The target is the lysozyme inhibitor LprI N-terminal domain-containing protein from Enterobacteriaceae.

Target sequence: MKKWLFCLVGVIFSCSVLAQTEEQAQKELKRYQDMKPLAEQMLRESGKLYYAMPEAASQYQQGNIEEWKNIKKGLKQLDEQASKLGDDPLDPVYGSCIKMKNQLQDYWSNVIRDDRQFLERSRNQFKEYRMDCFDSFVFGKEQIESRKGLVILDLTK

Starting nanobody (VHH), numbered sequentially along the chain: QVQLQESGGGLVQPGGSLRLSCAASGSTDNILYMGWYRQAPGKQREQVATITHRGTTYYADSVKGRFTISRDNAKNTVYLQMNSLKPEDTAVYYCNARYFEGDDPGVNSWGQGTQVTVSS

Backbone model:
């Protein structure tokens, strides 16, 4: 290992890194367990909204705004749930759930505009982040454990 | 609906190798993860290896370093390469897929199982 890479990866703090990694893993695990029901709720509600959006938009184009109002209410509820998770798409535990929510909002905007190009991209991104969000709360313990002490070694290979 | 077909089981000596295959068909675009479980006589079914749609892998401690799960996306097929087999690996191995059906993320499909026997 070169001196420069050693400093960048934080090897200077090797004893403190080990203590922080274990303490960080315990904090992440507690947060994972505490927030898991909220993330699961967000996942299920995002799916329900997604499947309701095409009909809501069709009704809106015909002058019936009741389903559009229901979509707006649901998206506002998702924003409130995301705020409780920390609303950070780079969050190492639940960031993909935030990305899922953001892409659902983009998809809704594109559904309303009937813009097929942006519609397909936002749909595909929502589907991918929805799967990632599911993985985070199902495999979150394993993901947290796999980052403990091994992430630095993977970077050196 | 997702249907699963396993193959590749058999009889092998201790220290030997086998490769299991599991082909998925049907509504495969919504698969969240696929993996392998095993069940020895008189025991509960236990997770062996899992691979997610992003390609992240998880292994039971008892097989880590000896077994490798992999996926061929073009064929919708997962493989379990089993090396350094031990008599305690003897079990029926089941392929599993978990997938979205509509807004429901909790749907599972199981294969019929394939017997792996590690014996002198």
């Amino acid at each position: 290992m070169k001196k420069w890479l050693f400093c960048l990866v934080g090897v200077i703090f090797s004893c403190s890194v080990l203590a922080q990694t274990e303490e960080q893993a315990q904090k992440e695990l507690k947060r994972y367990q505490d927030m898991k029901p909220l993330a699961e709720q967000m996942l299920r509600e995002s799916g329900k909204l997604y499947y309701a959006m095409p009909e809501a938009a069709s009704q809106y184009q015909q002058g019936n705004i009741e389903e559009w109002k229901n979509i707006k209410k649901g998206l506002k509820q998702l924003d409130e749930q995301a705020s409780k998770l920390g609303d950070d798409p780079l969050d190492p535990v639940y960031g993909s759930c935030i990305k899922m929510k953001n892409q659902l909002q983009d998809y809704w905007s594109n559904v309303i505009r009937d813009d097929r190009q942006f519609l397909e991209r936002s749909r595909n991104q929502f589907k991918e982040y929805r799967m990632d969000c599911f993985d985070s709360f199902v495999f979150g313990k394993e993901q947290i454990e796999s980052r403990k002490g091994l992430v630095i070694l993977d970077l050196t290979k | 609906q997702v249907q699963l077909q396993e193959s590749g089981g058999g009889l092998v000596q201790p220290g030997g190798s086998l490769r299991l295959s599991c082909a998925a068909s049907g509504s495969t675009d919504n698969i969240l993860y696929m993996g392998w479980y095993r069940q020895a006589p008189g025991k509960q079914r236990e997770q062996v290896a899992t691979i997610t749609h992003r390609g992240t892998t998880y292994y039971a401690d008892s097989v880590k370093g000896r077994f490798t799960i992999s996926r061929d996306n073009a064929k919708n097929t997962v493989y379990l390469q089993m090396n350094s087999l031990k008599p305690e690996d003897t079990a029926v191995y089941y392929c599993n897929a978990r997938y979205f059906e509509g807004d429901d993320p909790g749907v599972n499909s199981w294969g019929q199982g394939t017997q792996v026997t590690v014996s002198s």

Nothing here is measured experimentally; the structures and the effects on binding are all computational predictions.

The first trial is R54L, in CDR2 of the binder, and relative to the starting sequence it is predicted to bind far worse. The arginine forms salt bridges with the target's E128 and D132, and with leucine in its place the nanobody cannot be positioned reliably on the target. The likely trouble is that a purely hydrocarbon side chain has nothing to offer carboxylates, which prefer water or a polar partner. The starting design remains the parent sequence, the best so far and the one on which each mutation is made.

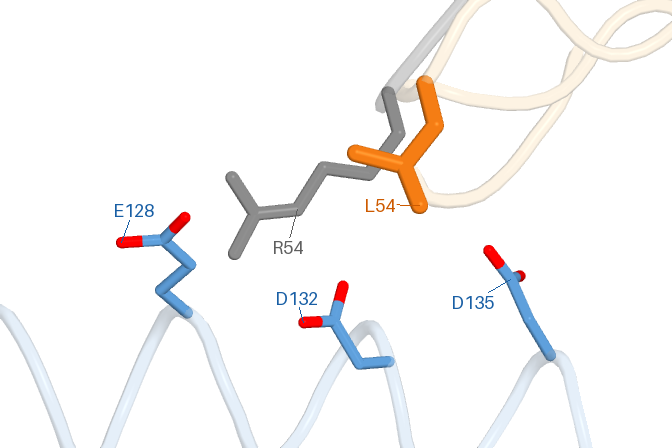
R54L beside target residues E128, D132 and D135, with the old side chain in gray, the new one in orange and the target's residues in blue. The close-ups each come from a single predicted structure, whose polar contacts are dashed; the discussion ignores those that don't recur across predictions.

In CDR3, the F100Y variant's computed binding falls short of the parent sequence's. The binder's F100 lies against the target's L43, R130 and M131, whereas tyrosine only grazes the latter two. The rest of the loop loosens as well: G102 loses its backbone hydrogen bond to target R130, D103 leaves target K48, and P105 leaves target L43. Binder R54 gains some packing against target D132, but that does not compensate. The added hydroxyl seems to fit poorly in this largely nonpolar spot, so F100 stays.

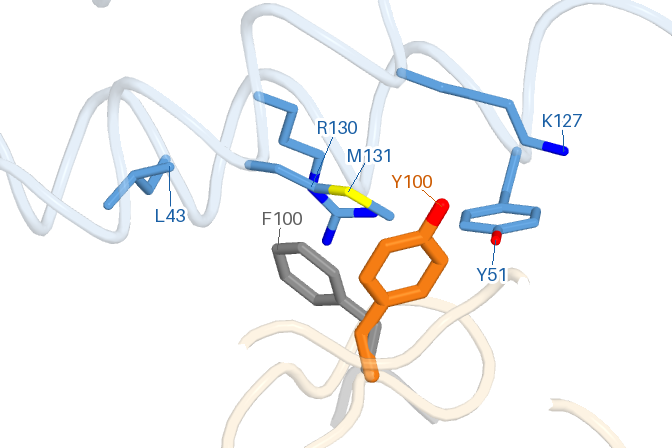
F100Y among the target's L43, Y51, K127, R130 and M131.

If Y33I is introduced into CDR1, binding is expected to weaken sharply. The binder's tyrosine rests against the target's F134 and F139, and the isoleucine variant yields no dependable model of the complex. Isoleucine is hydrophobic, but it is short and branches at the beta carbon, so it probably cannot reproduce the reach and flat face of a ring against these phenylalanines. The mutation is dropped.

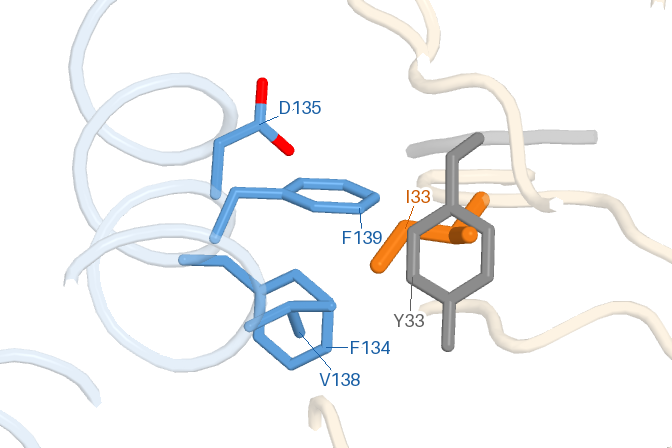
Y33I with target residues F134, D135, V138 and F139.

For Y58W, in CDR2, the predicted verdict is an impaired binder. Tyrosine here contacts the target's F139 and E142, while tryptophan meets the target's L153 instead. Its neighbours suffer too, with binder T50 coming off target F139 and binder T52 off target D135, although a salt bridge appears between binder D29 and target K127. My reading is that the larger ring cannot sit where tyrosine does and disturbs the fit of CDR2 around it. The parent sequence is unchanged.

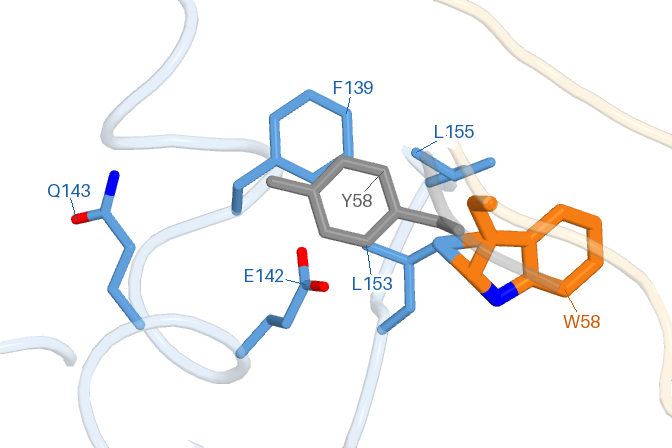
Y58W shown with F139, E142, Q143, L153 and L155 of the target.

The Y33R mutation greatly reduces predicted affinity. Where the parent sequence sets an aromatic ring against the target's F134 and F139, this variant has no trustworthy bound arrangement, and hence no new contacts to inspect. Arginine has plenty of length, but it is flexible and charged, and burying its guanidinium beside phenylalanines would presumably be costly. Y33 is retained.

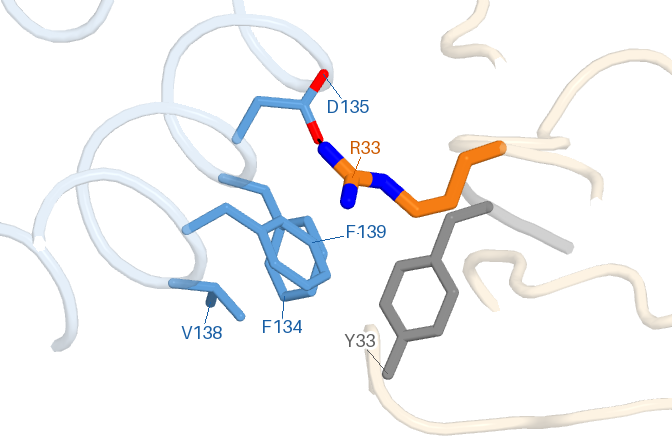
Y33R near the target's F134, D135, V138 and F139.

If R54N is engineered into the binder, the target is predicted to find it much the same partner. The salt bridges to target E128 and D132 disappear, and asparagine makes only glancing contact with target D132 and D135. Those salt bridges therefore look dispensable, perhaps because exposed ion pairs recover little more than they pay in lost hydration. Taken with the leucine result, this suggests that polarity matters more here than positive charge. With no gain from the change, the parent sequence keeps R54.

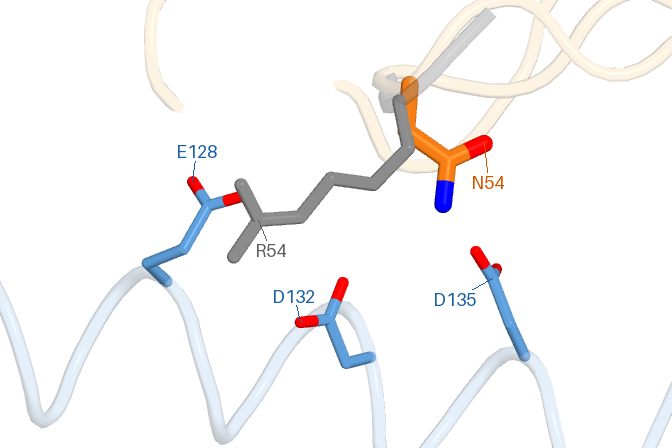
R54N alongside E128, D132 and D135 of the target.

Relative to the parent sequence, P105L in CDR3 is predicted to bind better. Proline contacts the target's L43, R44 and F134; leucine keeps the first two and reaches target E40 in place of F134. Meanwhile binder F100 picks up target F134, and binder Y33 lets go of it. Leucine plausibly covers this target helix better, since the aliphatic stems of glutamate and arginine offer nonpolar surface beside L43. Releasing proline's backbone constraint may also help the loop settle. P105L is carried forward.

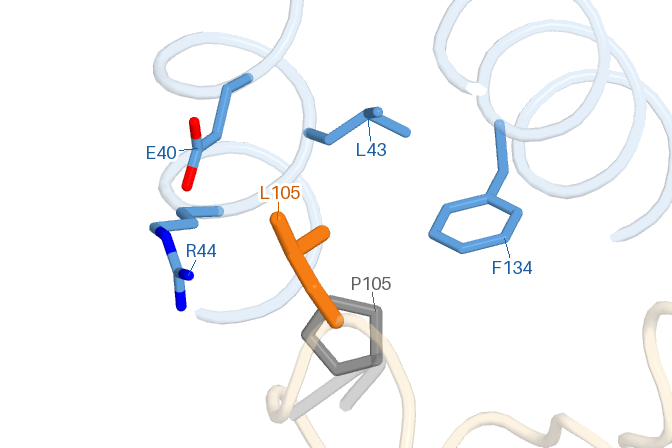
P105L with the target's E40, L43, R44 and F134.

The F100Q variant badly underperforms this new parent sequence in modelled binding. The phenylalanine sits against the target's R130, M131 and F134, and glutamine manages only a light touch on R130. The hydrogen bonds from the binder's G102 backbone to target R130 and from binder H53 to target D135 are lost, as is the contact of binder D103 with target G47. Binder Y33 and L105 move onto target F134 and binder Y58 finds a hydrogen bond to target Q143, without rescuing the result. As with tyrosine, a more polar side chain appears to anchor CDR3 poorly, and F100 is kept.

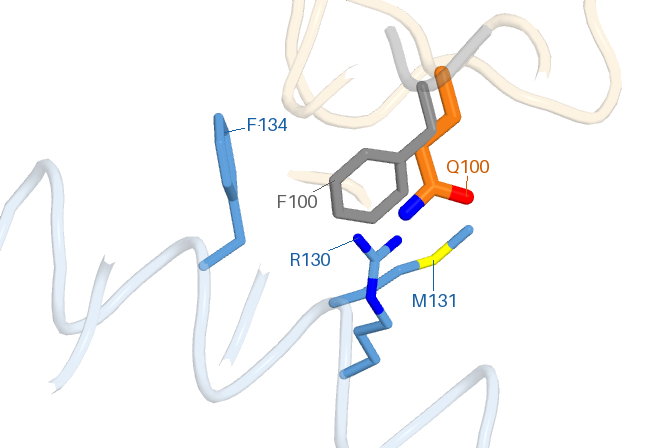
F100Q next to target residues R130, M131 and F134.

Introducing Y58E into CDR2 is expected to weaken binding severely. In the current parent sequence the tyrosine lies against the target's F139, E142 and L153, and with glutamate no convincing complex emerges. The mutation removes a ring from hydrophobic neighbours and would put a negative charge near the target's E142. Either could be responsible, and this trial cannot separate them. It is not carried forward.

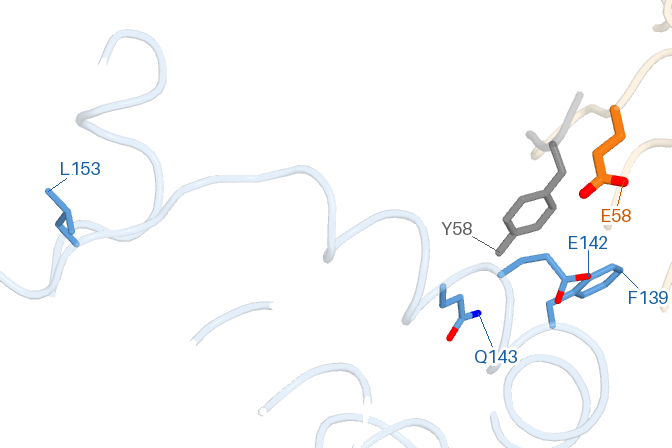
Y58E in the company of target residues F139, E142, Q143 and L153.

For Y58F, the computed verdict is a weaker binder. Phenylalanine holds on to the target's F139 and E142 but loses L153. Further away, binder Y33 regains target F134, and the backbone of binder G102 loses its hydrogen bond to target R130. The penalty is smaller than with glutamate, which fits the ring doing much of the work. The hydroxyl seems to add something, perhaps reach, though it makes no evident hydrogen bond to the target in the parent sequence. Y58 stays.

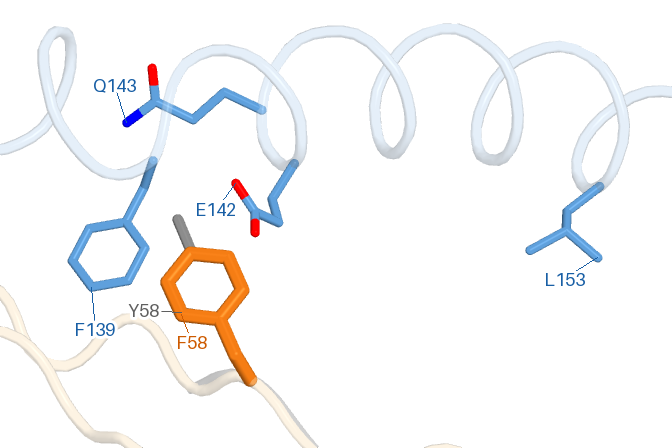
Y58F with the target's F139, E142, Q143 and L153.

The Y33R mutation, now made alongside L105, again cuts predicted affinity drastically. In this parent sequence the binder's Y33 contacts only target F139, yet replacing it with arginine still leaves the binding mode unresolved. A charge seems just as unwelcome by this aromatic surface after the change in CDR3, and a residue with a modest footprint can evidently be hard to replace. The parent sequence stands.

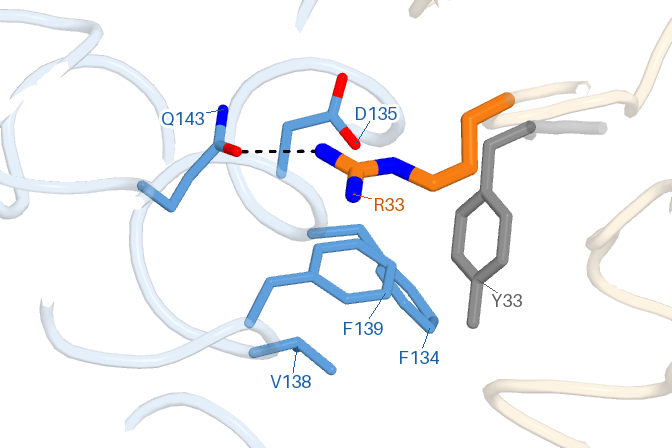
Y33R shown with target residues F134, D135, V138, F139 and Q143.

With Y33M built in, the target is predicted to find the nanobody a looser partner. Methionine touches both F134 and F139 of the target, where tyrosine touches only F139. Binder R54 also gains packing against target D132, and binder Y58 a hydrogen bond to target Q143. Against that, binder T52 leaves target F139, binder H53 loses its hydrogen bond to target D135, and binder D103 leaves target G47. A long, pliable, nonpolar chain is tolerated better than isoleucine or arginine, but it may not support the neighbouring CDR2 as a rigid ring does. Tyrosine is kept.

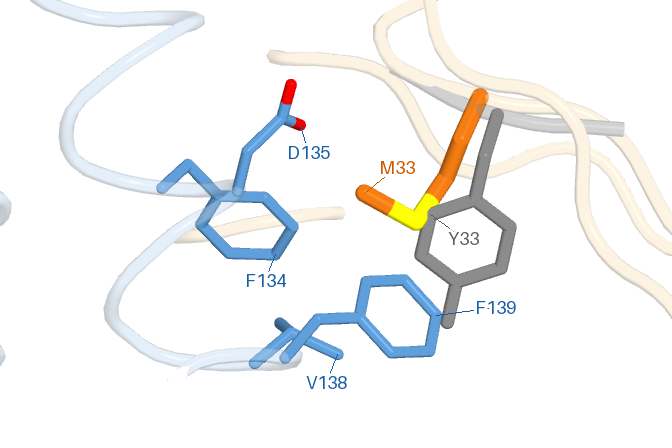
Y33M beside F134, D135, V138 and F139 of the target.

Compared with the parent sequence, T52I in CDR2 is predicted to bind more tightly. Threonine contacts the target's F139, and isoleucine keeps that contact while extending to target D135. Over in CDR3, binder L105 gains target F134. Both threonine and isoleucine are beta-branched, so the swap probably preserves the local backbone while adding nonpolar bulk next to the target's aromatic ring. T52I joins P105L in the parent sequence.

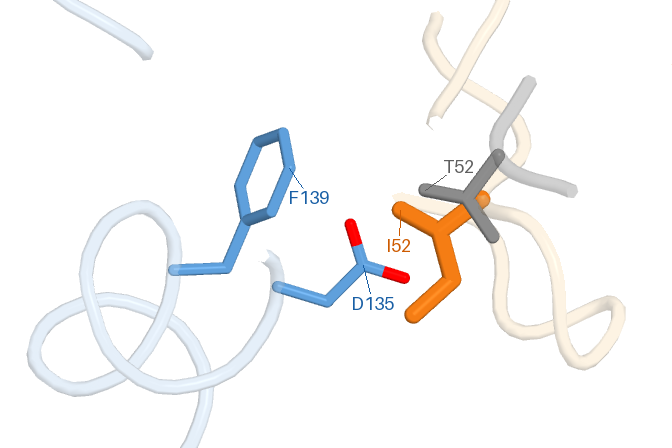
T52I with target residues D135 and F139.

The Y33F variant's predicted binding trails that of the updated parent sequence. Phenylalanine spreads over the target's F134, V138 and F139, compared with F139 alone for tyrosine, and binder D103 gains target K48. The contacts do not explain the loss. The hydroxyl may matter for solvation or for orienting the ring, but that is conjecture, and the useful lesson is that broader contact need not mean a better prediction. Y33 remains.

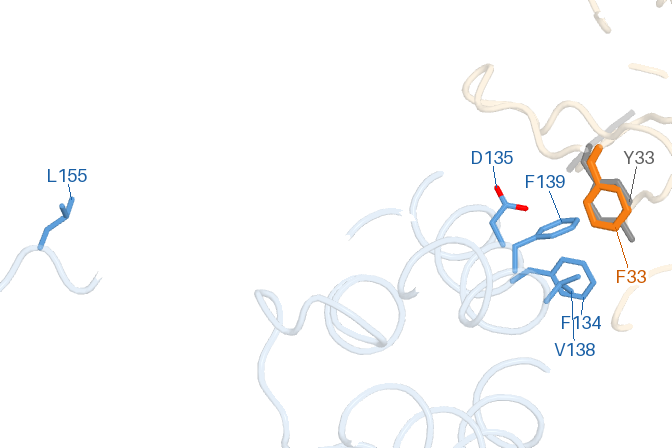
Y33F among the target's F134, D135, V138, F139 and L155.

If L32I is introduced into CDR1, binding is expected to improve. Isoleucine contacts the same target residues as leucine, M131 and F134, and the differences appear around it. Binder Y33 regains target F134, binder H53 makes a backbone hydrogen bond with target D135, and binder R54 settles against target D132. Moving the branch closer to the backbone may seat CDR1 and the adjacent CDR2 more snugly along this target helix. L32I is kept.

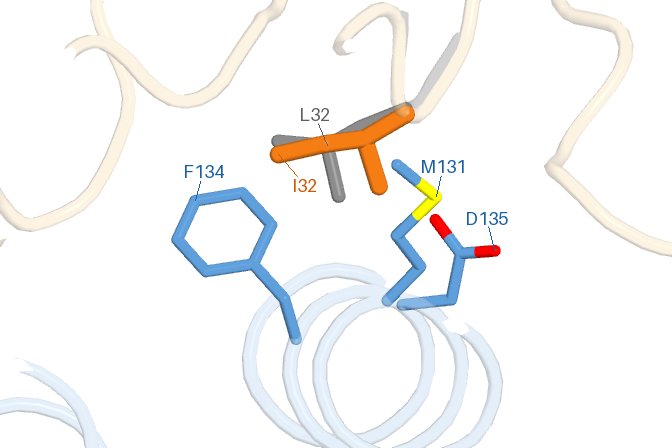
L32I next to M131, F134 and D135 of the target.

The best design of the run thus carries L32I, T52I and P105L. It is predicted to bind far better than the starting nanobody, and its interface is modelled with confidence.

Final sequence: QVQLQESGGGLVQPGGSLRLSCAASGSTDNIIYMGWYRQAPGKQREQVATIIHRGTTYYADSVKGRFTISRDNAKNTVYLQMNSLKPEDTAVYYCNARYFEGDDLGVNSWGQGTQVTVSS

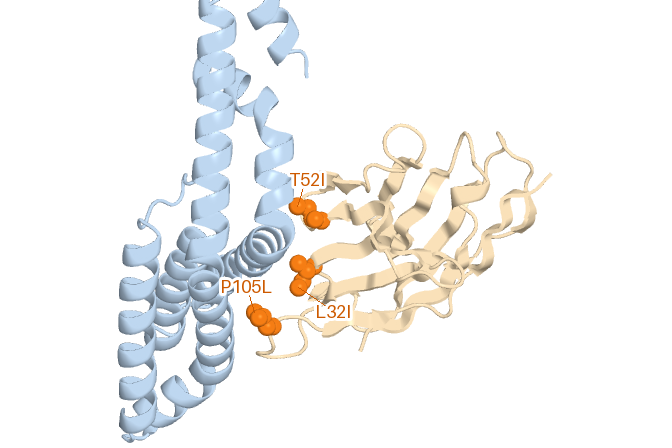
The whole final complex, with the target in pale blue, the binder in pale orange and the side chains that differ from the start as orange spheres.

What the predictions favor against this target is close, mostly nonpolar coverage of its helical surface around M131, F134 and F139, extending to L43. The binder's aromatic residues carry much of that interface. Position 100 does best as phenylalanine, against target R130, M131 and F134, with the nearby binder G102 and D104 making backbone hydrogen bonds to target R130. Positions 33 and 58 do best as tyrosines, both touching target F139, and even phenylalanine falls short at either.

The predicted gains come from aliphatic side chains beside those rings: isoleucine at binder position 32 against target M131 and F134, isoleucine at 52 against target D135 and F139, and leucine at 105 spanning target E40, L43, R44, F134 and F137. Binder position 54, facing the target's acidic E128 and D132, appears to need a polar side chain, with asparagine serving about as well as arginine. The predictions argue against leucine at that position, added polarity at 100, a bulkier ring or a negative charge at 58, and an aliphatic or positively charged side chain at 33.